Tuning a nanobody against a Halodesulfovibrio DUF2442 protein

The target is a DUF2442 domain-containing protein from Halodesulfovibrio, possibly just one domain of it. The binder is a 126-residue nanobody, numbered sequentially along its chain, as is the target.

Target sequence: MEQVHQQKAAKMPPFTKYTYSREGIDCVLFFDEKRKWRITINGITPDAKFKKPDTCLEELVANEVMTAWGVGSEILALVPIELDLWERHKA

Starting nanobody: QVQLVESGGGLVQPGGSLRLSCAASGSLRDIQVVGWYRQAPGKQRELVAHITINGKTDYADSVKGRFTISRDNAKNTVYLQMNSLKPEDTAVYYCNELRAYYSGGSYYLGENDGSWGQGTQVTVSS

The site includes the target's helical residues Ile75 to Leu78, a loop from Val79 to Glu82, and Asp84 and Leu85 beyond it. Tyr20, Arg22 to Ile25, Val61 and Glu64 also contribute.

All structures and binding effects here are inferred by computation, not observed in experiments. Each step makes a swap in the reference, the best design so far, and is judged against it.

The opening swap is T52Y, in CDR2, where Thr52 rests on the target's Ala77 and hydrogen-bonds to its backbone. The design ranks better and becomes the reference. Tyr52 keeps the packing without the bond. Elsewhere, the binder's Ala100 reaches the target's Leu78, while its Gln32 loses a hydrogen bond to Tyr20. A broad ring may cover this nonpolar patch better.

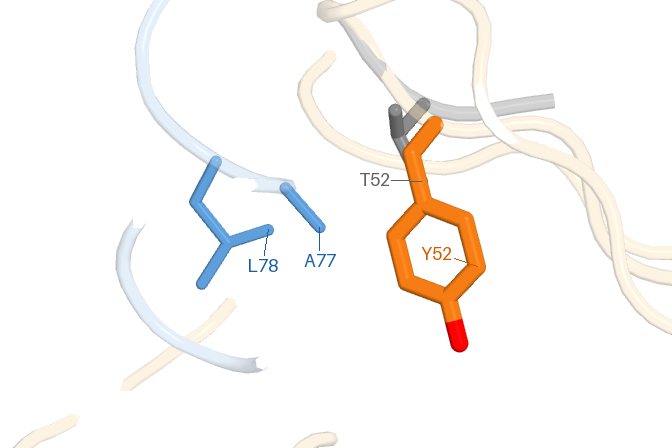
T52Y beside the target's Ala77 and Leu78, with the old side chain gray, the new one orange and target residues blue. Dashes in these pictures mark polar contacts in a single prediction; the description keeps to bonds found in a majority of the models.

Next door but one, Asn54 lies against the target's Ala77 and hydrogen-bonds to the backbone of Leu76 and Ala77. N54L is predicted to be very harmful, leaving no reliable binding pose. Leucine is similar in size, but its side chain cannot form hydrogen bonds, which probably matters beside exposed backbone.

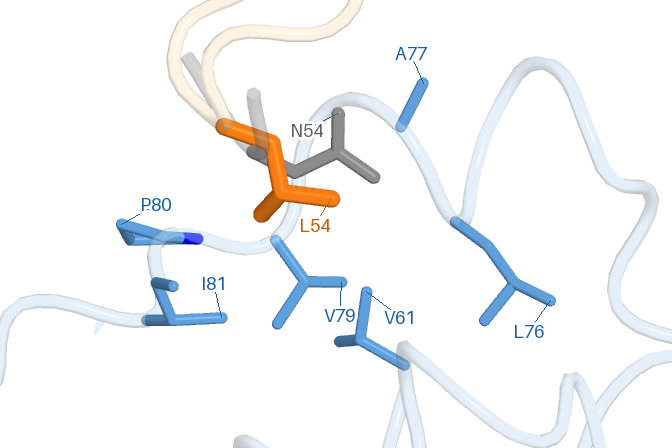
N54L with the target's Val61, Leu76 and Ala77.

Y101R moves to CDR3, where Tyr101 only grazes the target's Glu23. The ranking is essentially unchanged, so the reference stands. Despite the nearby negative charge, arginine finds no lasting partner.

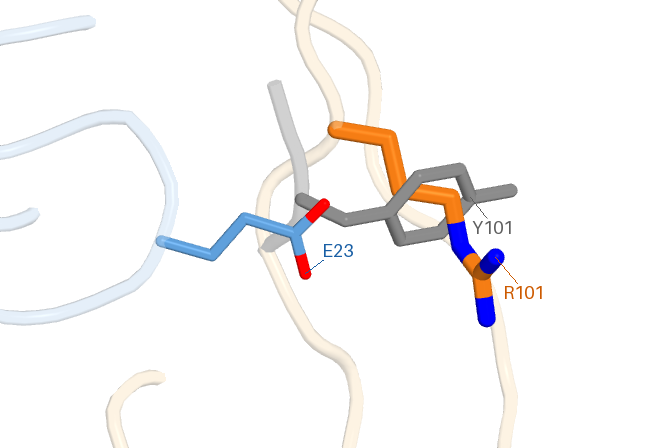
Y101R near the target's Glu23.

Back in CDR2, I53L alters a residue nestled against the target's Leu78, Pro80 and Leu85. It ranks far worse, and the complex cannot be modelled with confidence. Leucine is equally hydrophobic but branches farther from the backbone, suggesting that exact shape counts here.

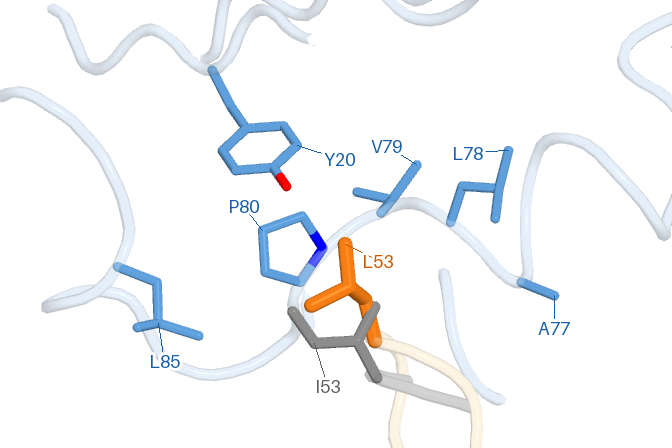
I53L among the target's Leu78, Pro80 and Leu85.

I53K puts lysine against those same nonpolar residues. This is expected to reduce affinity sharply, and no dependable pose emerges. A long, charged chain likely fits the patch poorly.

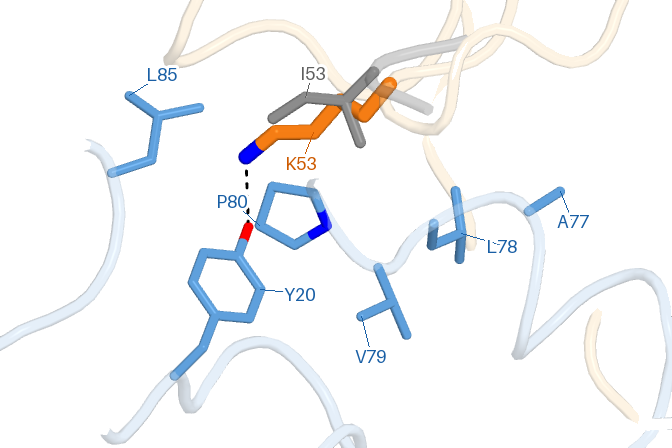
I53K facing the target's Leu78, Pro80 and Leu85.

Y52W enlarges the ring that sits on the target's Ala77. The result ranks worse. Trp52 still covers Ala77, and the binder even adds hydrogen bonds from Gln32 to Arg22 and from Asn54 to Val61's backbone. The contacts do not explain the decline.

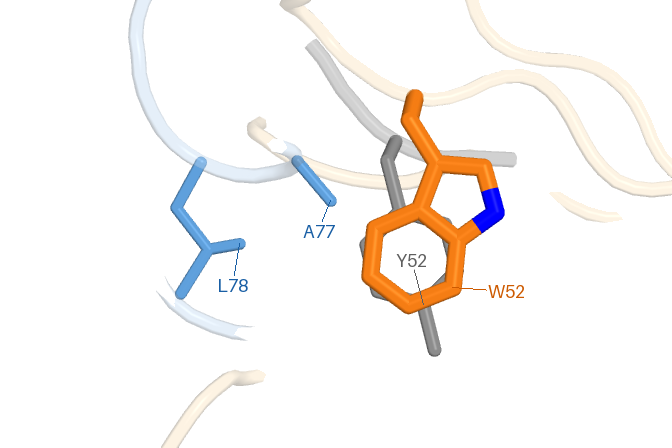
Y52W beside the target's Ala77 and Leu78.

N54T tries a shorter polar residue where asparagine bonds to the target's Leu76 and Ala77. The swap is predicted to be very harmful, with no trustworthy pose. Polarity alone seems insufficient, perhaps because threonine lacks the amide's reach and geometry.

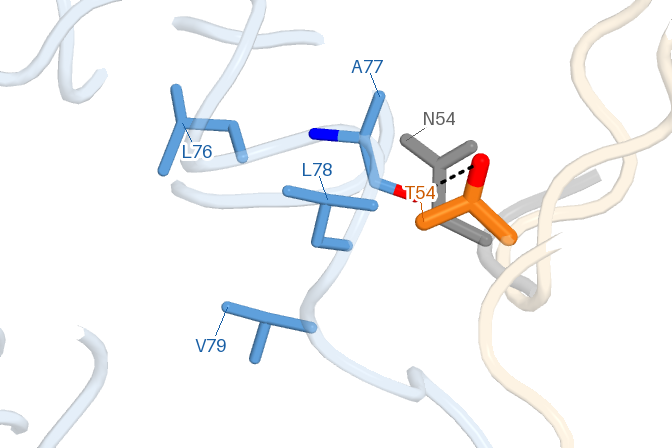
N54T alongside the target's Leu76 to Val79.

With I53Y, an aromatic ring replaces the isoleucine touching the target's Leu78, Pro80 and Leu85. The design ranks far worse and has no convincing placement. Tyrosine may be too bulky for the space.

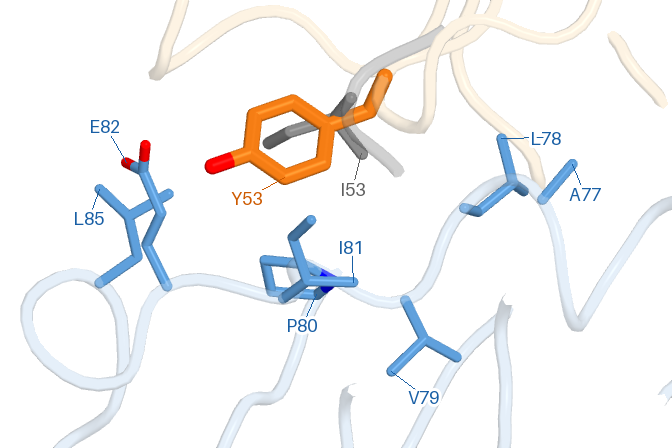
I53Y with the target's Leu78, Pro80 and Leu85.

Y52I exchanges the ring over the target's Ala77 for a branched hydrocarbon. A large loss of affinity is expected, and the pose becomes uncertain. Hydrophobicity is apparently not enough. Of the residues tried here, tyrosine may best combine a flat face, suitable size and a polar tip.

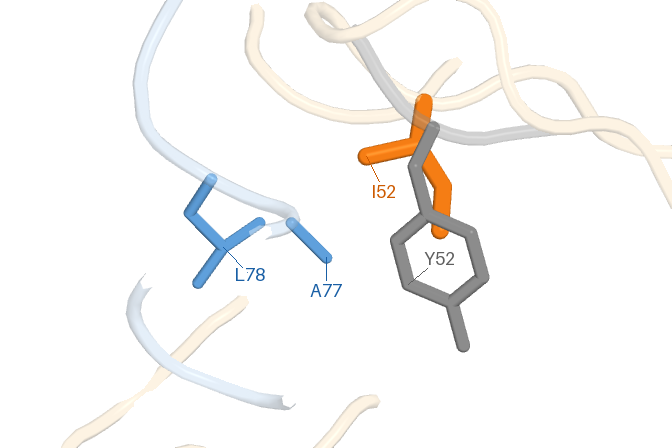
Y52I near the target's Ala77 and Leu78.

Y101F removes the hydroxyl from the tyrosine that brushes the target's Glu23. It is predicted to be harmless but no help, and is not kept. Phenylalanine makes the same faint contact, so this position seems peripheral.

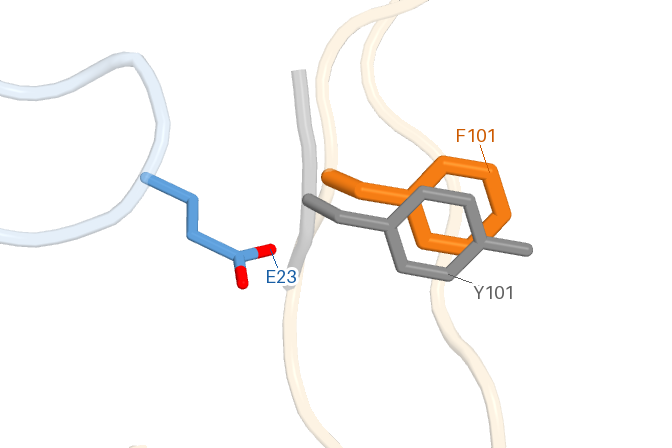
Y101F near the target's Glu23.

Farther along CDR3, Y107I changes a residue that leans on the target's Glu74, Ile75 and Leu78. The swap is expected to enhance affinity and joins T52Y in the reference. Ile107 keeps Ile75 and Leu78 and trades Glu74 for Gly24, while the binder's Gln32 regains its bond to Tyr20. A compact hydrophobic group may settle more closely into this spot.

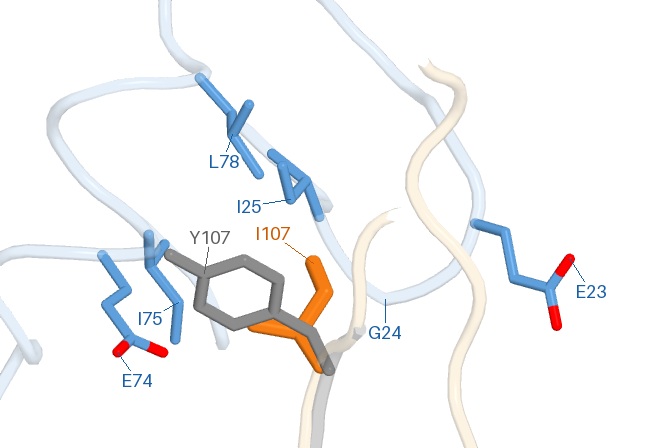
Y107I with the target's Gly24, Glu74, Ile75 and Leu78.

I53E brings a negative charge to the position where isoleucine now touches the target's Leu78, Val79, Pro80 and Leu85. It ranks worse. Glu53 gains a backbone hydrogen bond with Ala77, and the binder's Asn54 adds bonds to Val61 and Glu64, but position 53 no longer reaches Leu85. The extra bonds probably cannot make up for a charge on a greasy surface and the loss of isoleucine's fit.

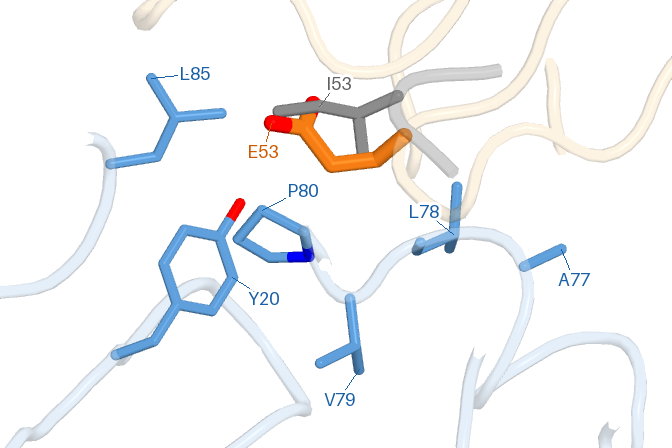
I53E among the target's Leu78, Val79, Pro80 and Leu85.

G55R adds a side chain in CDR2 where glycine has no stable contact with the target. This is predicted to be very helpful, and the design becomes the reference. Arg55 lies against the target's Ile81, and backbone-directed hydrogen bonds appear from the binder's Ile53 to Ala77 and Asn54 to Val61. The long side chain likely covers unused surface and helps seat the loop.

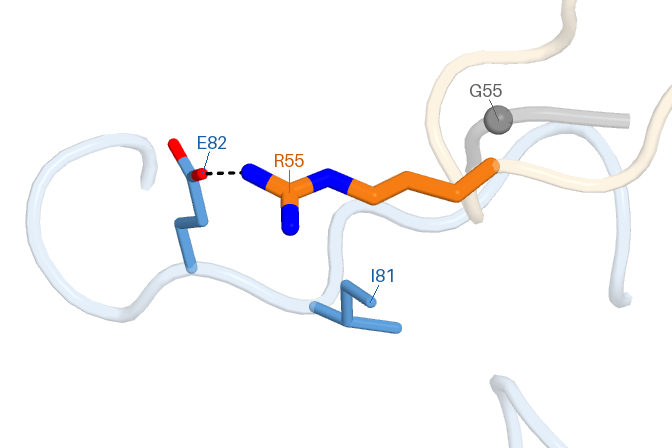
G55R beside the target's Ile81 and Glu82.

R55Q shortens and neutralizes that side chain on the target's Ile81. The design ranks worse, although Gln55 still touches Ile81. Arginine's length may matter, or its attraction to nearby Glu82, though no salt bridge is modelled.

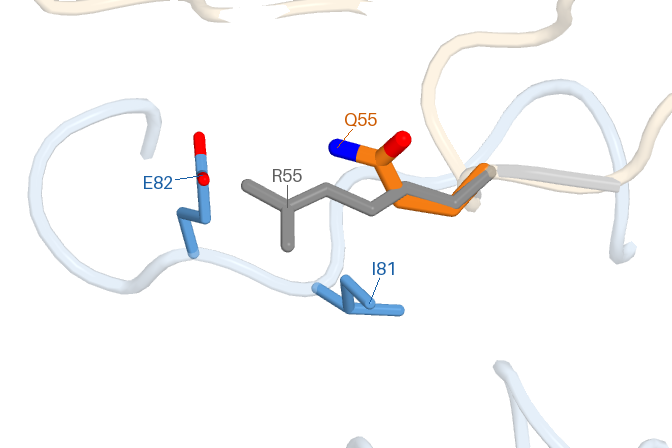
R55Q with the target's Ile81 and Glu82.

N54V replaces an asparagine that now hydrogen-bonds to the backbone of the target's Val61, Leu76 and Ala77. Affinity is expected to fall steeply. Val54 touches Val61 and Ala77 but makes none of those bonds. The binder also loses Ile53's bond with Ala77 and Asp30's salt bridge to Arg22, despite gaining packing on Leu78 and a salt bridge from Arg29 to Asp84. As with leucine and threonine, the missing amide is the likely cause.

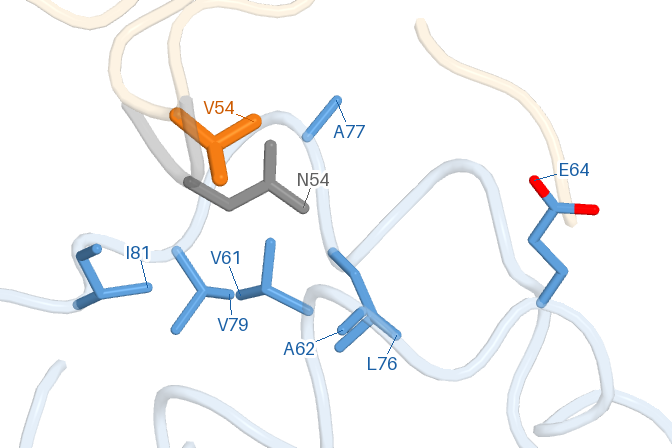
N54V among the target's Val61, Leu76 and Ala77.

In CDR1, R29F changes an arginine that rests on the target's Leu85 and hydrogen-bonds to Asp84's backbone. The swap is predicted to be harmful. Phe29 keeps Leu85 and bonds to Arg22 through its own backbone, but the link to Asp84 is gone, which may account for the drop.

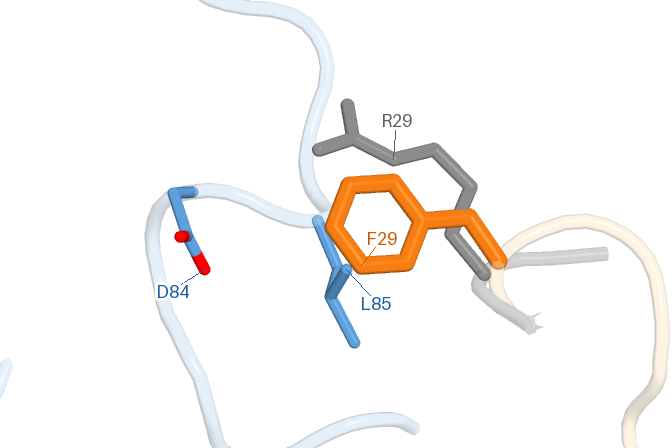
R29F beside the target's Asp84 and Leu85.

R29D reverses the charge of the same arginine, next to the target's Asp84 and Leu85. It ranks worse. Asp29 retains only Leu85. Although the binder's Ile107 picks up Gly24, hydrogen bonds vanish from Ile53 to Ala77, Asn54 to Val61 and Asn73 to Glu82. A short acidic residue probably cannot reach Asp84's backbone and may be repelled by its charge.

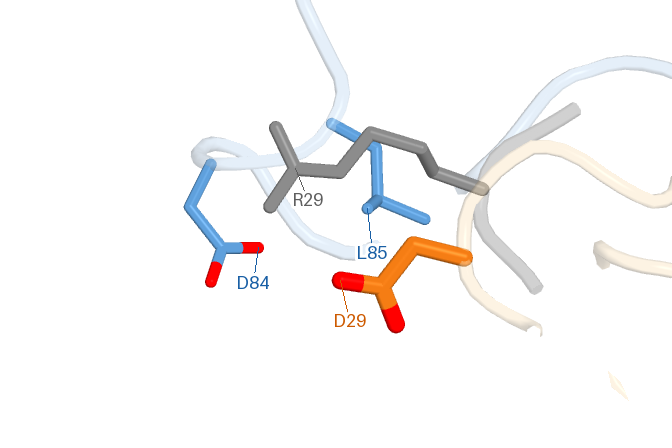
R29D facing the target's Asp84 and Leu85.

The best design overall is T52Y+G55R+Y107I. It ranks far better than the start, though its predicted interface is only moderately confident.

Final nanobody: QVQLVESGGGLVQPGGSLRLSCAASGSLRDIQVVGWYRQAPGKQRELVAHIYINRKTDYADSVKGRFTISRDNAKNTVYLQMNSLKPEDTAVYYCNELRAYYSGGSIYLGENDGSWGQGTQVTVSS

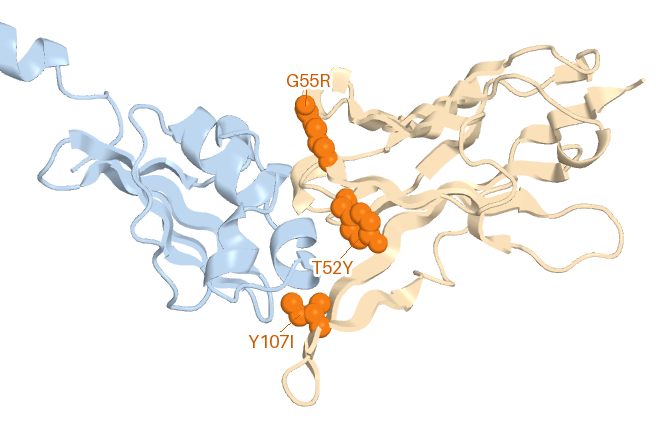
The whole final complex, with the target pale blue, the binder pale orange and the side chains that differ from the start as orange spheres.

For this target, the predictions favor an interface centered on CDR2: tyrosine at 52 over Ala77, isoleucine at 53 against Leu78 to Pro80 and Leu85, asparagine at 54 bonding to the target's backbone, and a long, positive arginine at 55 on Ile81. They also favor arginine at 29 beside Asp84 and a compact hydrophobe at 107, which in the final model touches Ile25 and Leu78. The binder's Asp30, Gln32, Lys56 and Asn73 supply polar links to Arg22, Tyr20, Glu64 and Glu82 respectively, but were never varied. Position 101 appears tolerant.

The predictions argue against tryptophan or isoleucine at 52, shortening Arg55 to glutamine, and an aromatic or acidic residue at 29. Above all, they favor leaving Ile53 and Asn54 alone, since even close chemical relatives rank far worse.